The binder covers a surface of a radical SAM protein from Eubacteriales made up of the N-terminal helix, the exposed edge of the strand that follows it, and parts of neighboring helices.

Target sequence: MLRELVNKLYDKAVDLAIETSGFFQFDRVKDILEKLNLIFIDIKHMDDSKHRFYTGVGNKNILENISRLKELKVPVVVRIPVIYGVNSDKENIKKTAGFIKDNLDKPKLELLPYHSFGDSKYEVLGLEKPSPKFKVPSQECLRELCKIIENEGVQLVNYR

The starting design is a 64-residue minibinder: MEIYYFENKKGSKAILFYDEDKKEFVAEIDDKELDAFFILKVKPRPGPPNSVVLEDMIRQLRNS

In silico complex, binder last:
């Protein structure tokens, strides 16, 4: 599905962006990714065990895939879906900013506050909905995290 | 909002809709050939009508 769709569209008068968890086999998707105008990729936690606990998969494949995105000439925005008490600690955010600074040519980071009022596509795709126990970060929490990211020398962006 | 649903013989699934706020098409794809989930966003530049972009996306998703 994705390959055929991108191959049809990439040479048209359109801009192509992708949003991904980063959990994929890089060599199987490299030809697709290089045809895009923008890549959004999520880091949900820098601790492998915590990433597995909350998402069902570790972060090692995801982090390796992010480090390989420098092989492409496509702009990359790393996103953190911020969930209070899950990934909102200063140590995790600092590690995330440091990782993307060290592994991307022009590191850009976006903080996405968790909220439940967006469209749910999980029932249409037969996927399970996220747990309702996830908490929205406060504006004060988000401001503190933004300061940490800026202090690491990473560009904050807003695509919202 | 109009939502289009697709499923192929390999078990890949997709939804397609237009985001009026962002002025873009969104395809959410569970791709079984790639063993991965992607959200593709397609924003027409000044040029092709939305109906032409929509028709092309529907055709490719049905035939893939």
């Amino acid at each position: 599905m994705l390959r055929e769709l991108v191959n049809k569209l990439y040479d048209k008068a359109v801009d192509l962006a992708i949003e991904t968890s980063g959990f994929f086999q890089f060599d199987r998707v490299k030809d697709i990714l290089e045809k895009l105008n923008l890549i959004f990729i999520d880091i949900k936690h820098m601790d492998d065990s915590k990433h597995r606990f909350y998402t069902g998969v570790g972060n090692k494949n995801i982090l390796e895939n992010i480090s390989r995105l420098k092989e492409l000439k496509v702009p990359v925005v790393v996103r953190i879906p911020v969930i209070y008490g899950v990934n909102s600690d200063k140590e995790n955010i600092k590690k995330t900013a440091g990782f993307i600074k060290d592994n991307l040519d022009k590191p850009k980071l976006e903080l996405l506050p968790y909220h439940s009022f967006g469209d749910s596509k999980y029932e249409v795709l037969g996927l399970e909905k996220p747990s309702p126990k996830f908490k929205v970060p406060s504006q004060e929490c988000l401001r503190e995290l933004c300061k940490i990211i800026e202090n690491e020398g990473v560009q904050l962006v807003n695509y919202r | 909002m109009e939502i289009y649903y697709f499923e192929n013989k390999k078990g890949s699934k997709a939804i397609l809709f237009y985001d009026e706020d962002k002025k873009e098409f969104v395809a959410e794809i569970d791709d079984k050939e790639l063993d991965a989930f992607f959200i593709l966003k397609v924003k027409p530049r000044p040029g092709p009508p939305n109906s032409v972009v929509l028709e092309d996306m529907i055709r490719q998703l049905r035939n893939s």

The binder's fourth strand pairs with the target's strand through backbone hydrogen bonds to D15, A17 and E19, while the binder's helix lies against target M1, L5, K8 and L9. All structures and outcomes here are computed, and none has been confirmed by experiment.

## Candidate 1: position 41

The first replacement is K to L at position 41, in the binder's fourth strand. K41 pairs with the backbone of target A17, rests against A17 and E19, and forms a salt bridge with E19.

The candidate is predicted to bind better and becomes the best design so far. L41 keeps everything but the salt bridge, while binder F38 gains contact with target V29, and binder V53 with target V14. Packing probably matters more here than charge, since an exposed salt bridge often barely repays the cost of displacing water.

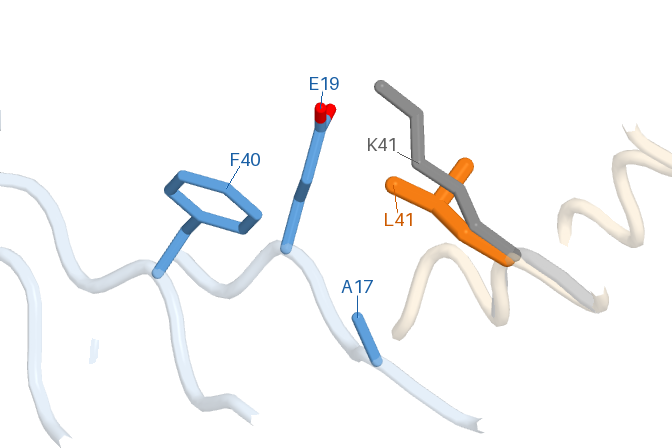
K to L at position 41, with the old side chain in gray, the new one in orange, and target A17, E19 and F40 in blue. The close-ups each come from a single predicted structure, whose polar contacts are dashed; a bond that most other predictions lack is treated as absent in the text.

## Candidate 2: position 45

Next comes R to W at position 45, in a loop. R45 lies along target A13, V14 and D15, hydrogen bonding to the backbone of the first two and forming a salt bridge with D15.

Predicted binding is about the same, so R45 stays. W45 makes no lasting contact, and target V14 now meets binder P48 instead of V53. The arginine's interactions may be worth less than they appear.

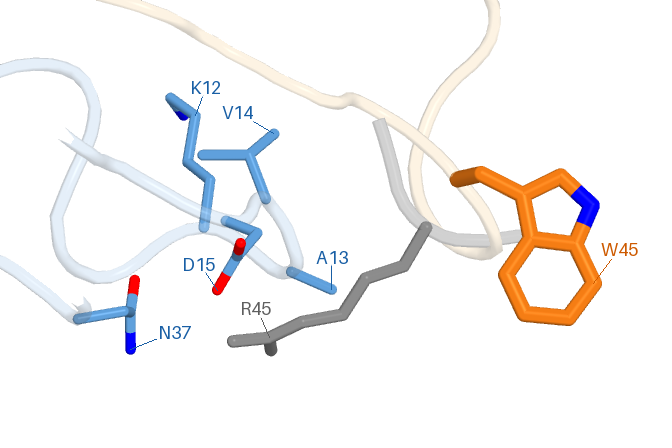
R to W at position 45, with target K12, A13, V14, D15 and N37.

## Candidate 3: position 60

In the binder's helix, Q to A at position 60 shortens a side chain that leans on target L5 and K8.

This candidate ranks level with the best design so far and is set aside. Alanine still reaches both residues, though binder F38 loses target V29. The glutamine's amide seems to add little.

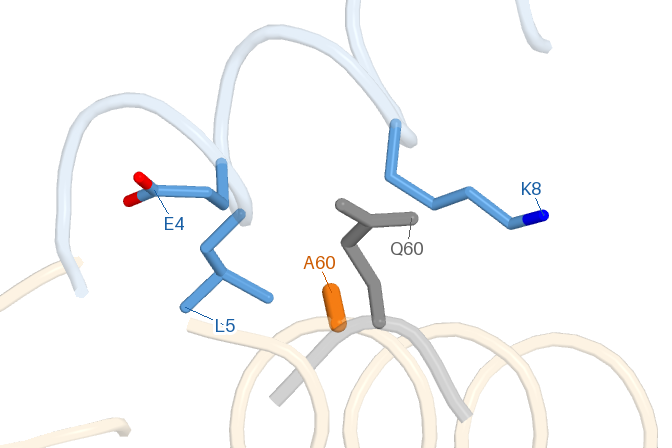
Q to A at position 60, beside target E4, L5 and K8.

## Candidate 4: position 39

The replacement I to E at position 39 alters a fourth-strand residue whose backbone hydrogen bonds to that of target E19.

Predicted binding is far weaker, and I39 is retained. The binder cannot be placed reliably on the target, so any explanation is tentative. Glutamate favors strands less than isoleucine does, and its charge may repel target E19.

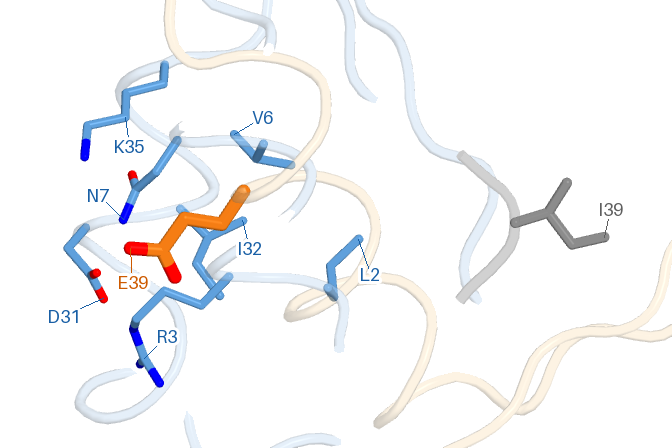
I to E at position 39, overlaid on the earlier design's pose, with target L2, R3, V6, N7, D31, I32 and K35.

## Candidate 5: position 37

On the same strand, F to M at position 37 exchanges a ring for a flexible chain. In the best design so far, F37 only grazes target T20.

The ranking hardly moves, and F37 remains. Methionine grazes T20 too, while binder F38 loses target V29. So light a contact probably does little to distinguish two hydrophobic side chains.

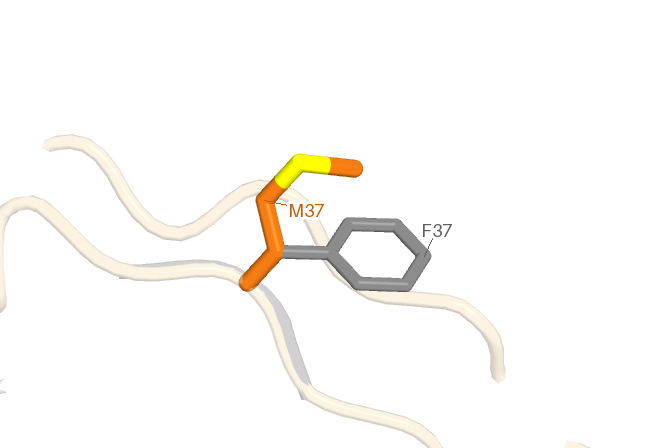
F to M at position 37, with no target residue near enough to show.

## Candidate 6: position 56

Binder D56, in the helix, is just within reach of target K8. The replacement is D to L at position 56.

The candidate is predicted to bind about equally well and is not adopted. Leucine is just as marginal against K8, and binder V53 and S64 lose target V14 and E4, respectively. The negative charge appears dispensable here.

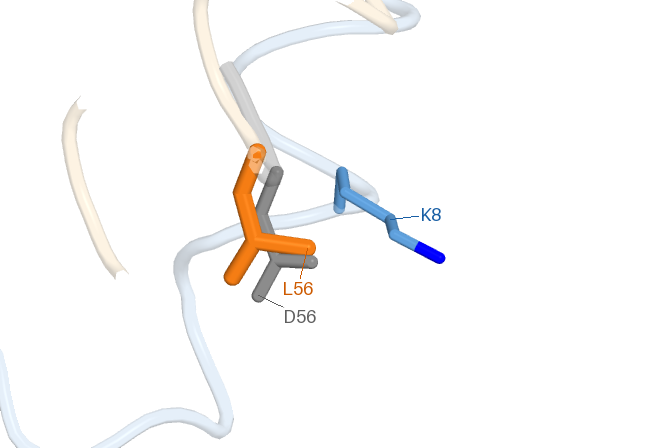
D to L at position 56, next to target K8.

## Candidate 7: position 40

With L to Q at position 40, a polar side chain replaces a fourth-strand leucine nestled against target L2, L5 and V6.

Predicted binding holds steady, and L40 is kept. Q40 still touches L2 and L5 and adds a hydrogen bond to the backbone of target A17. Binder L34, F38 and L61 lose target I32, V29 and L5, respectively. The new bond may offset those losses, or the position may simply be tolerant.

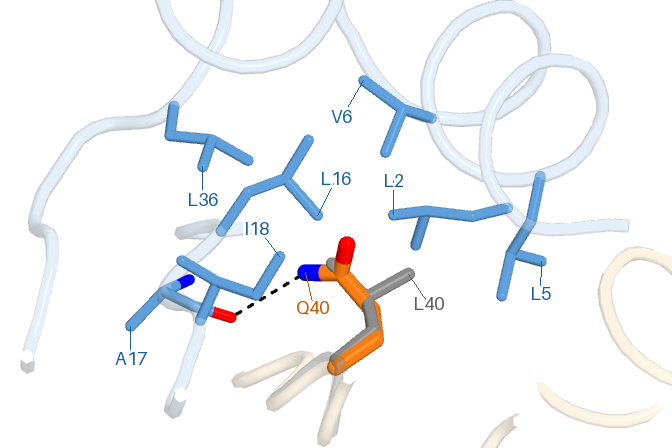
L to Q at position 40, among target L2, L5, V6, L16, A17, I18 and L36.

## Candidate 8: position 6

In the first strand, F to Y at position 6 adds a hydroxyl to a ring that only brushes target M1.

This candidate scores below the best design so far and is dropped. Y6 brushes M1 as before, but binder L61 loses target L5. The larger, more polar ring might disturb the binder's own packing and shift its helix.

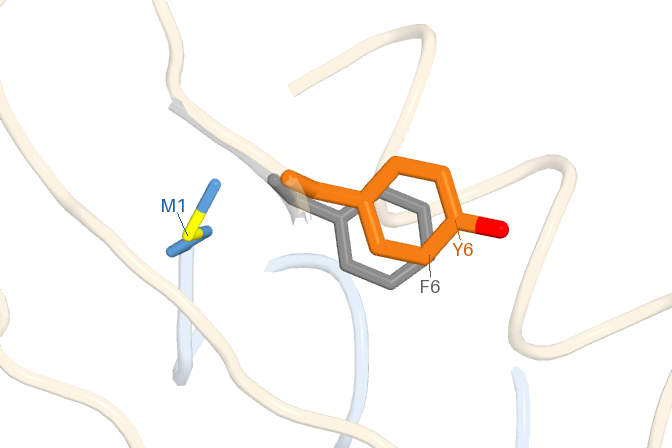
F to Y at position 6, near target M1.

## Candidate 9: position 13

The replacement K to Y at position 13 falls in the second strand, where lysine has minimal contact with target M1.

It ranks neither higher nor lower, so K13 stays. Tyrosine engages M1 just as faintly, and binder L61 and S64 lose target M1 and E4, respectively. The ring apparently finds no useful surface to cover.

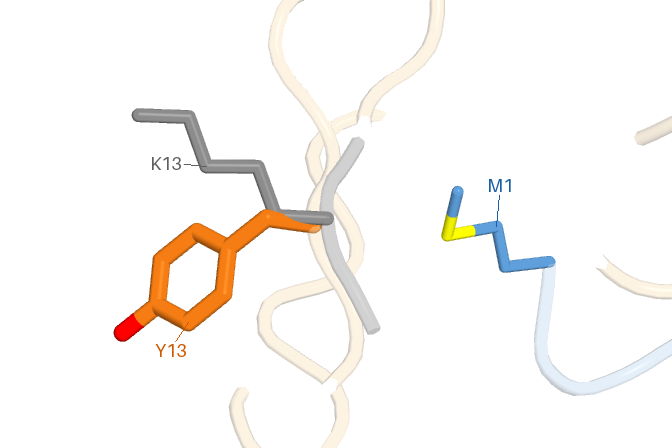
K to Y at position 13, with target M1.

## Candidate 10: position 6

Here F to W at position 6 puts a double ring in place of the phenylalanine at the fringe of target M1.

The candidate is predicted to bind worse, and F6 remains. The contacts are essentially unchanged and do not explain the result. Since tyrosine also ranks lower, the binder's fold may prefer a smaller, wholly nonpolar ring here.

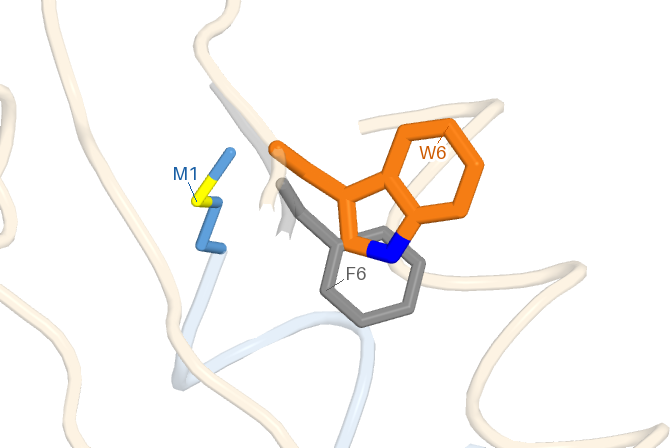
F to W at position 6, beside target M1.

## Candidate 11: position 48

Binder P48 sits in a loop against target A13. The replacement is P to M at position 48.

Predicted binding is stronger, and this candidate, carrying L41 and M48, becomes the best design so far. M48 still rests on A13. Farther away, binder Y5, I15 and E28 gain packing against target V124, L125 and K121, respectively, while binder V53 loses target V14. Proline restricts the backbone, so replacing it may let the binder settle against the target helix bearing K121.

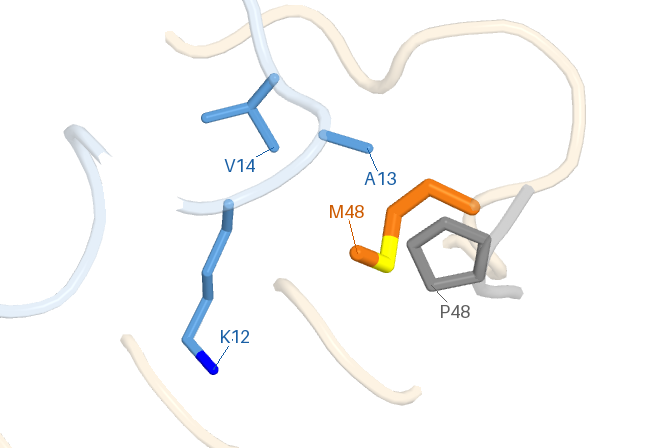
P to M at position 48, with target K12, A13 and V14.

## Candidate 12: position 41

The replacement L to Y at position 41 changes the leucine that pairs with the backbone of target A17 and covers A17 and E19.

The two designs rank alike, and L41 is carried forward. Tyrosine keeps those contacts and hydrogen bonds to E19, but binder Y5 and F38 lose target V124 and V29, respectively. Either uncharged side chain seems to supply the packing this site favors.

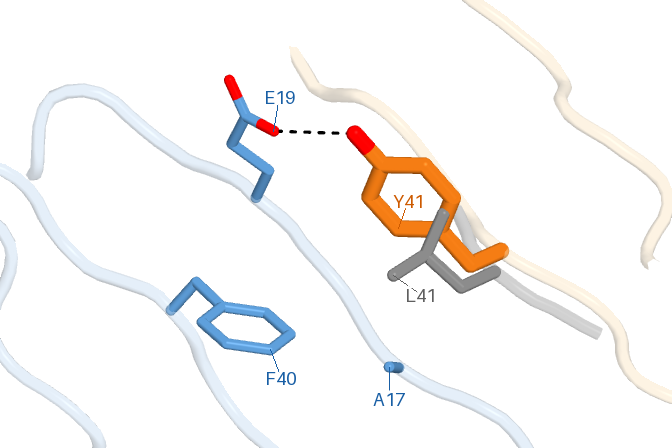
L to Y at position 41, alongside target A17, E19 and F40.

## Candidate 13: position 7

In the first strand, E to I at position 7 removes the charge from a residue that scarcely meets target M1.

Predicted binding changes little, so E7 stays. Isoleucine remains peripheral, and the packing that binder Y5, I15 and E28 gain in candidate 11 disappears. That this costs nothing evident suggests those contacts do not fully explain the benefit of M48.

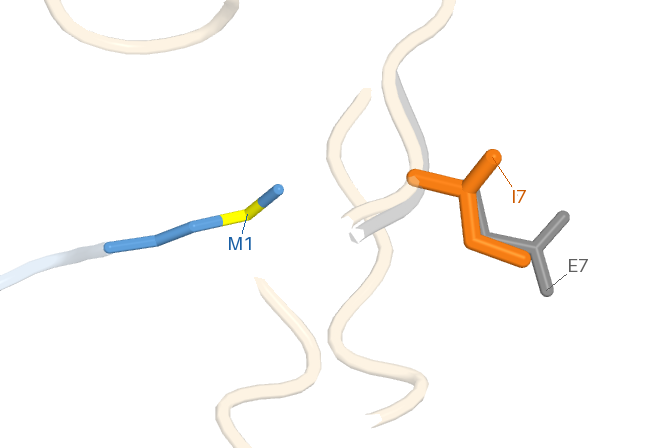
E to I at position 7, near target M1.

## Candidate 14: position 34

With L to D at position 34, an acid replaces a loop leucine lying on the hydrophobic target residues L2, V29 and I32.

The candidate scores on a par with the best design so far and is not kept. D34 trades that packing for a salt bridge with target R3. Binder D31 gains packing on target L2, binder E33 hydrogen bonds to the backbone of target M1, and binder F38 reaches target L33, while binder L40 loses target L2. The loop seems able to compensate by rearranging.

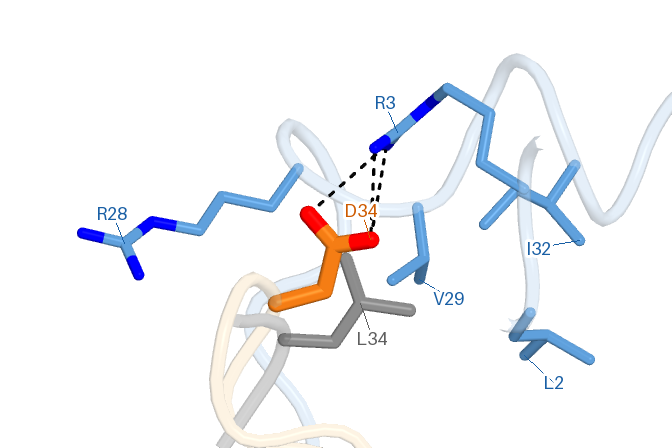
L to D at position 34, among target L2, R3, R28, V29 and I32.

## Candidate 15: position 39

The replacement I to V at position 39 trims a carbon from the residue paired with the backbone of target E19.

Predicted binding is comparable, and I39 stays. Valine preserves the hydrogen bond, although binder I15 and F38 lose target L125 and V29, respectively. Unlike glutamate, valine is uncharged and beta-branched, which probably keeps the strand in shape.

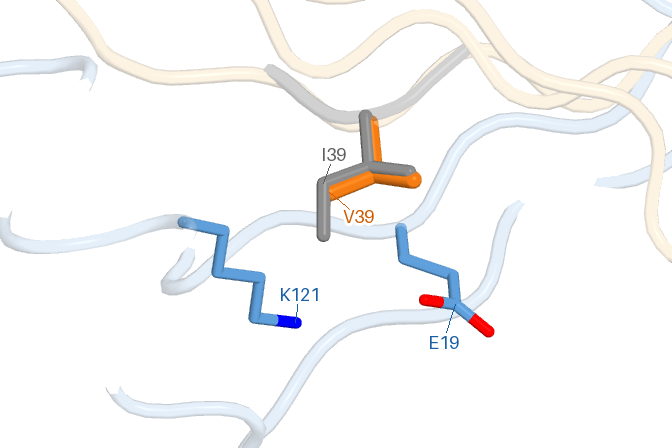
I to V at position 39, with target E19 and K121.

## Candidate 16: position 35

Binder D35 begins the fourth strand and has no consistent contact with the target. The replacement is D to G at position 35.

The candidate ranks much the same and is set aside. Glycine makes no consistent contact either, and binder Y5, I15 and E28 lose packing against target V124, L125 and K121, respectively. This side chain appears to contribute little.

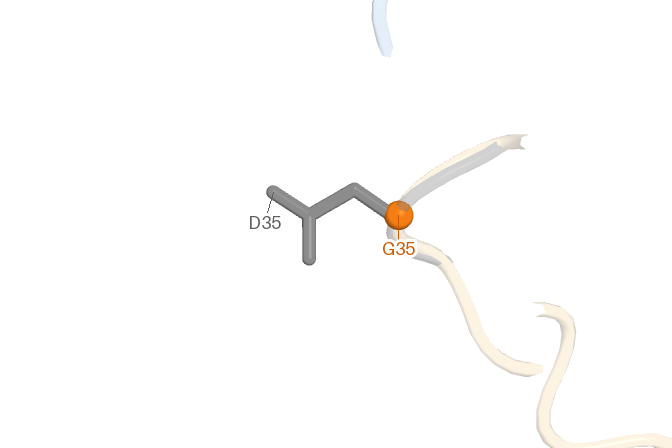
D to G at position 35, with no target residue close enough to appear.

## Candidate 17: position 40

The replacement L to A at position 40 removes most of the side chain that meets target L2, L5 and V6.

Predicted binding is essentially unchanged, and L40 remains. Alanine only skims target L2, L5, A17 and I18. Binder L41 gains target F40, while binder Y5 and E28 lose packing on target V124 and K121, respectively. With glutamine also tolerated, leucine's bulk seems unnecessary here.

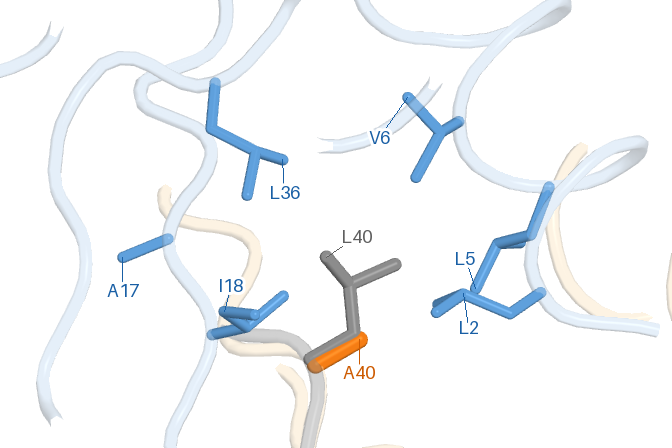
L to A at position 40, among target L2, L5, V6, A17, I18 and L36.

## What the predictions favor

The best design overall is candidate 11, which combines K to L at position 41 with P to M at position 48. It ranks higher than the starting design, and its interface is predicted with confidence.

Final sequence: MEIYYFENKKGSKAILFYDEDKKEFVAEIDDKELDAFFILLVKPRPGMPNSVVLEDMIRQLRNS

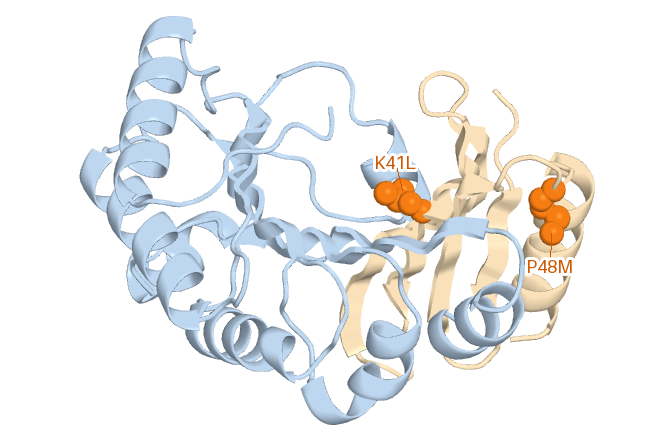
The final complex, with the target in pale blue, the binder in pale orange, and binder L41 and M48 as orange spheres.

The predictions favor a binder that extends the target's sheet, with binder positions 39, 41 and 43 pairing with target E19, A17 and D15. Position 39 suits a nonpolar, beta-branched residue, either isoleucine or valine. Position 41 prefers an uncharged side chain that covers target A17 and E19, such as leucine or tyrosine. At position 48, beside target A13, methionine ranks higher than proline.

Around this strand pairing, binder F38, V42, M57 and L61 cover hydrophobic target surface, including L2, L5, L9 and I18, although no candidate tests them directly. Binder positions 34, 40, 45 and 60 also touch the target but accept quite different side chains, so a contact alone does not show that a residue is needed. The replacements to avoid are tyrosine or tryptophan in place of binder F6 and, above all, glutamate at position 39.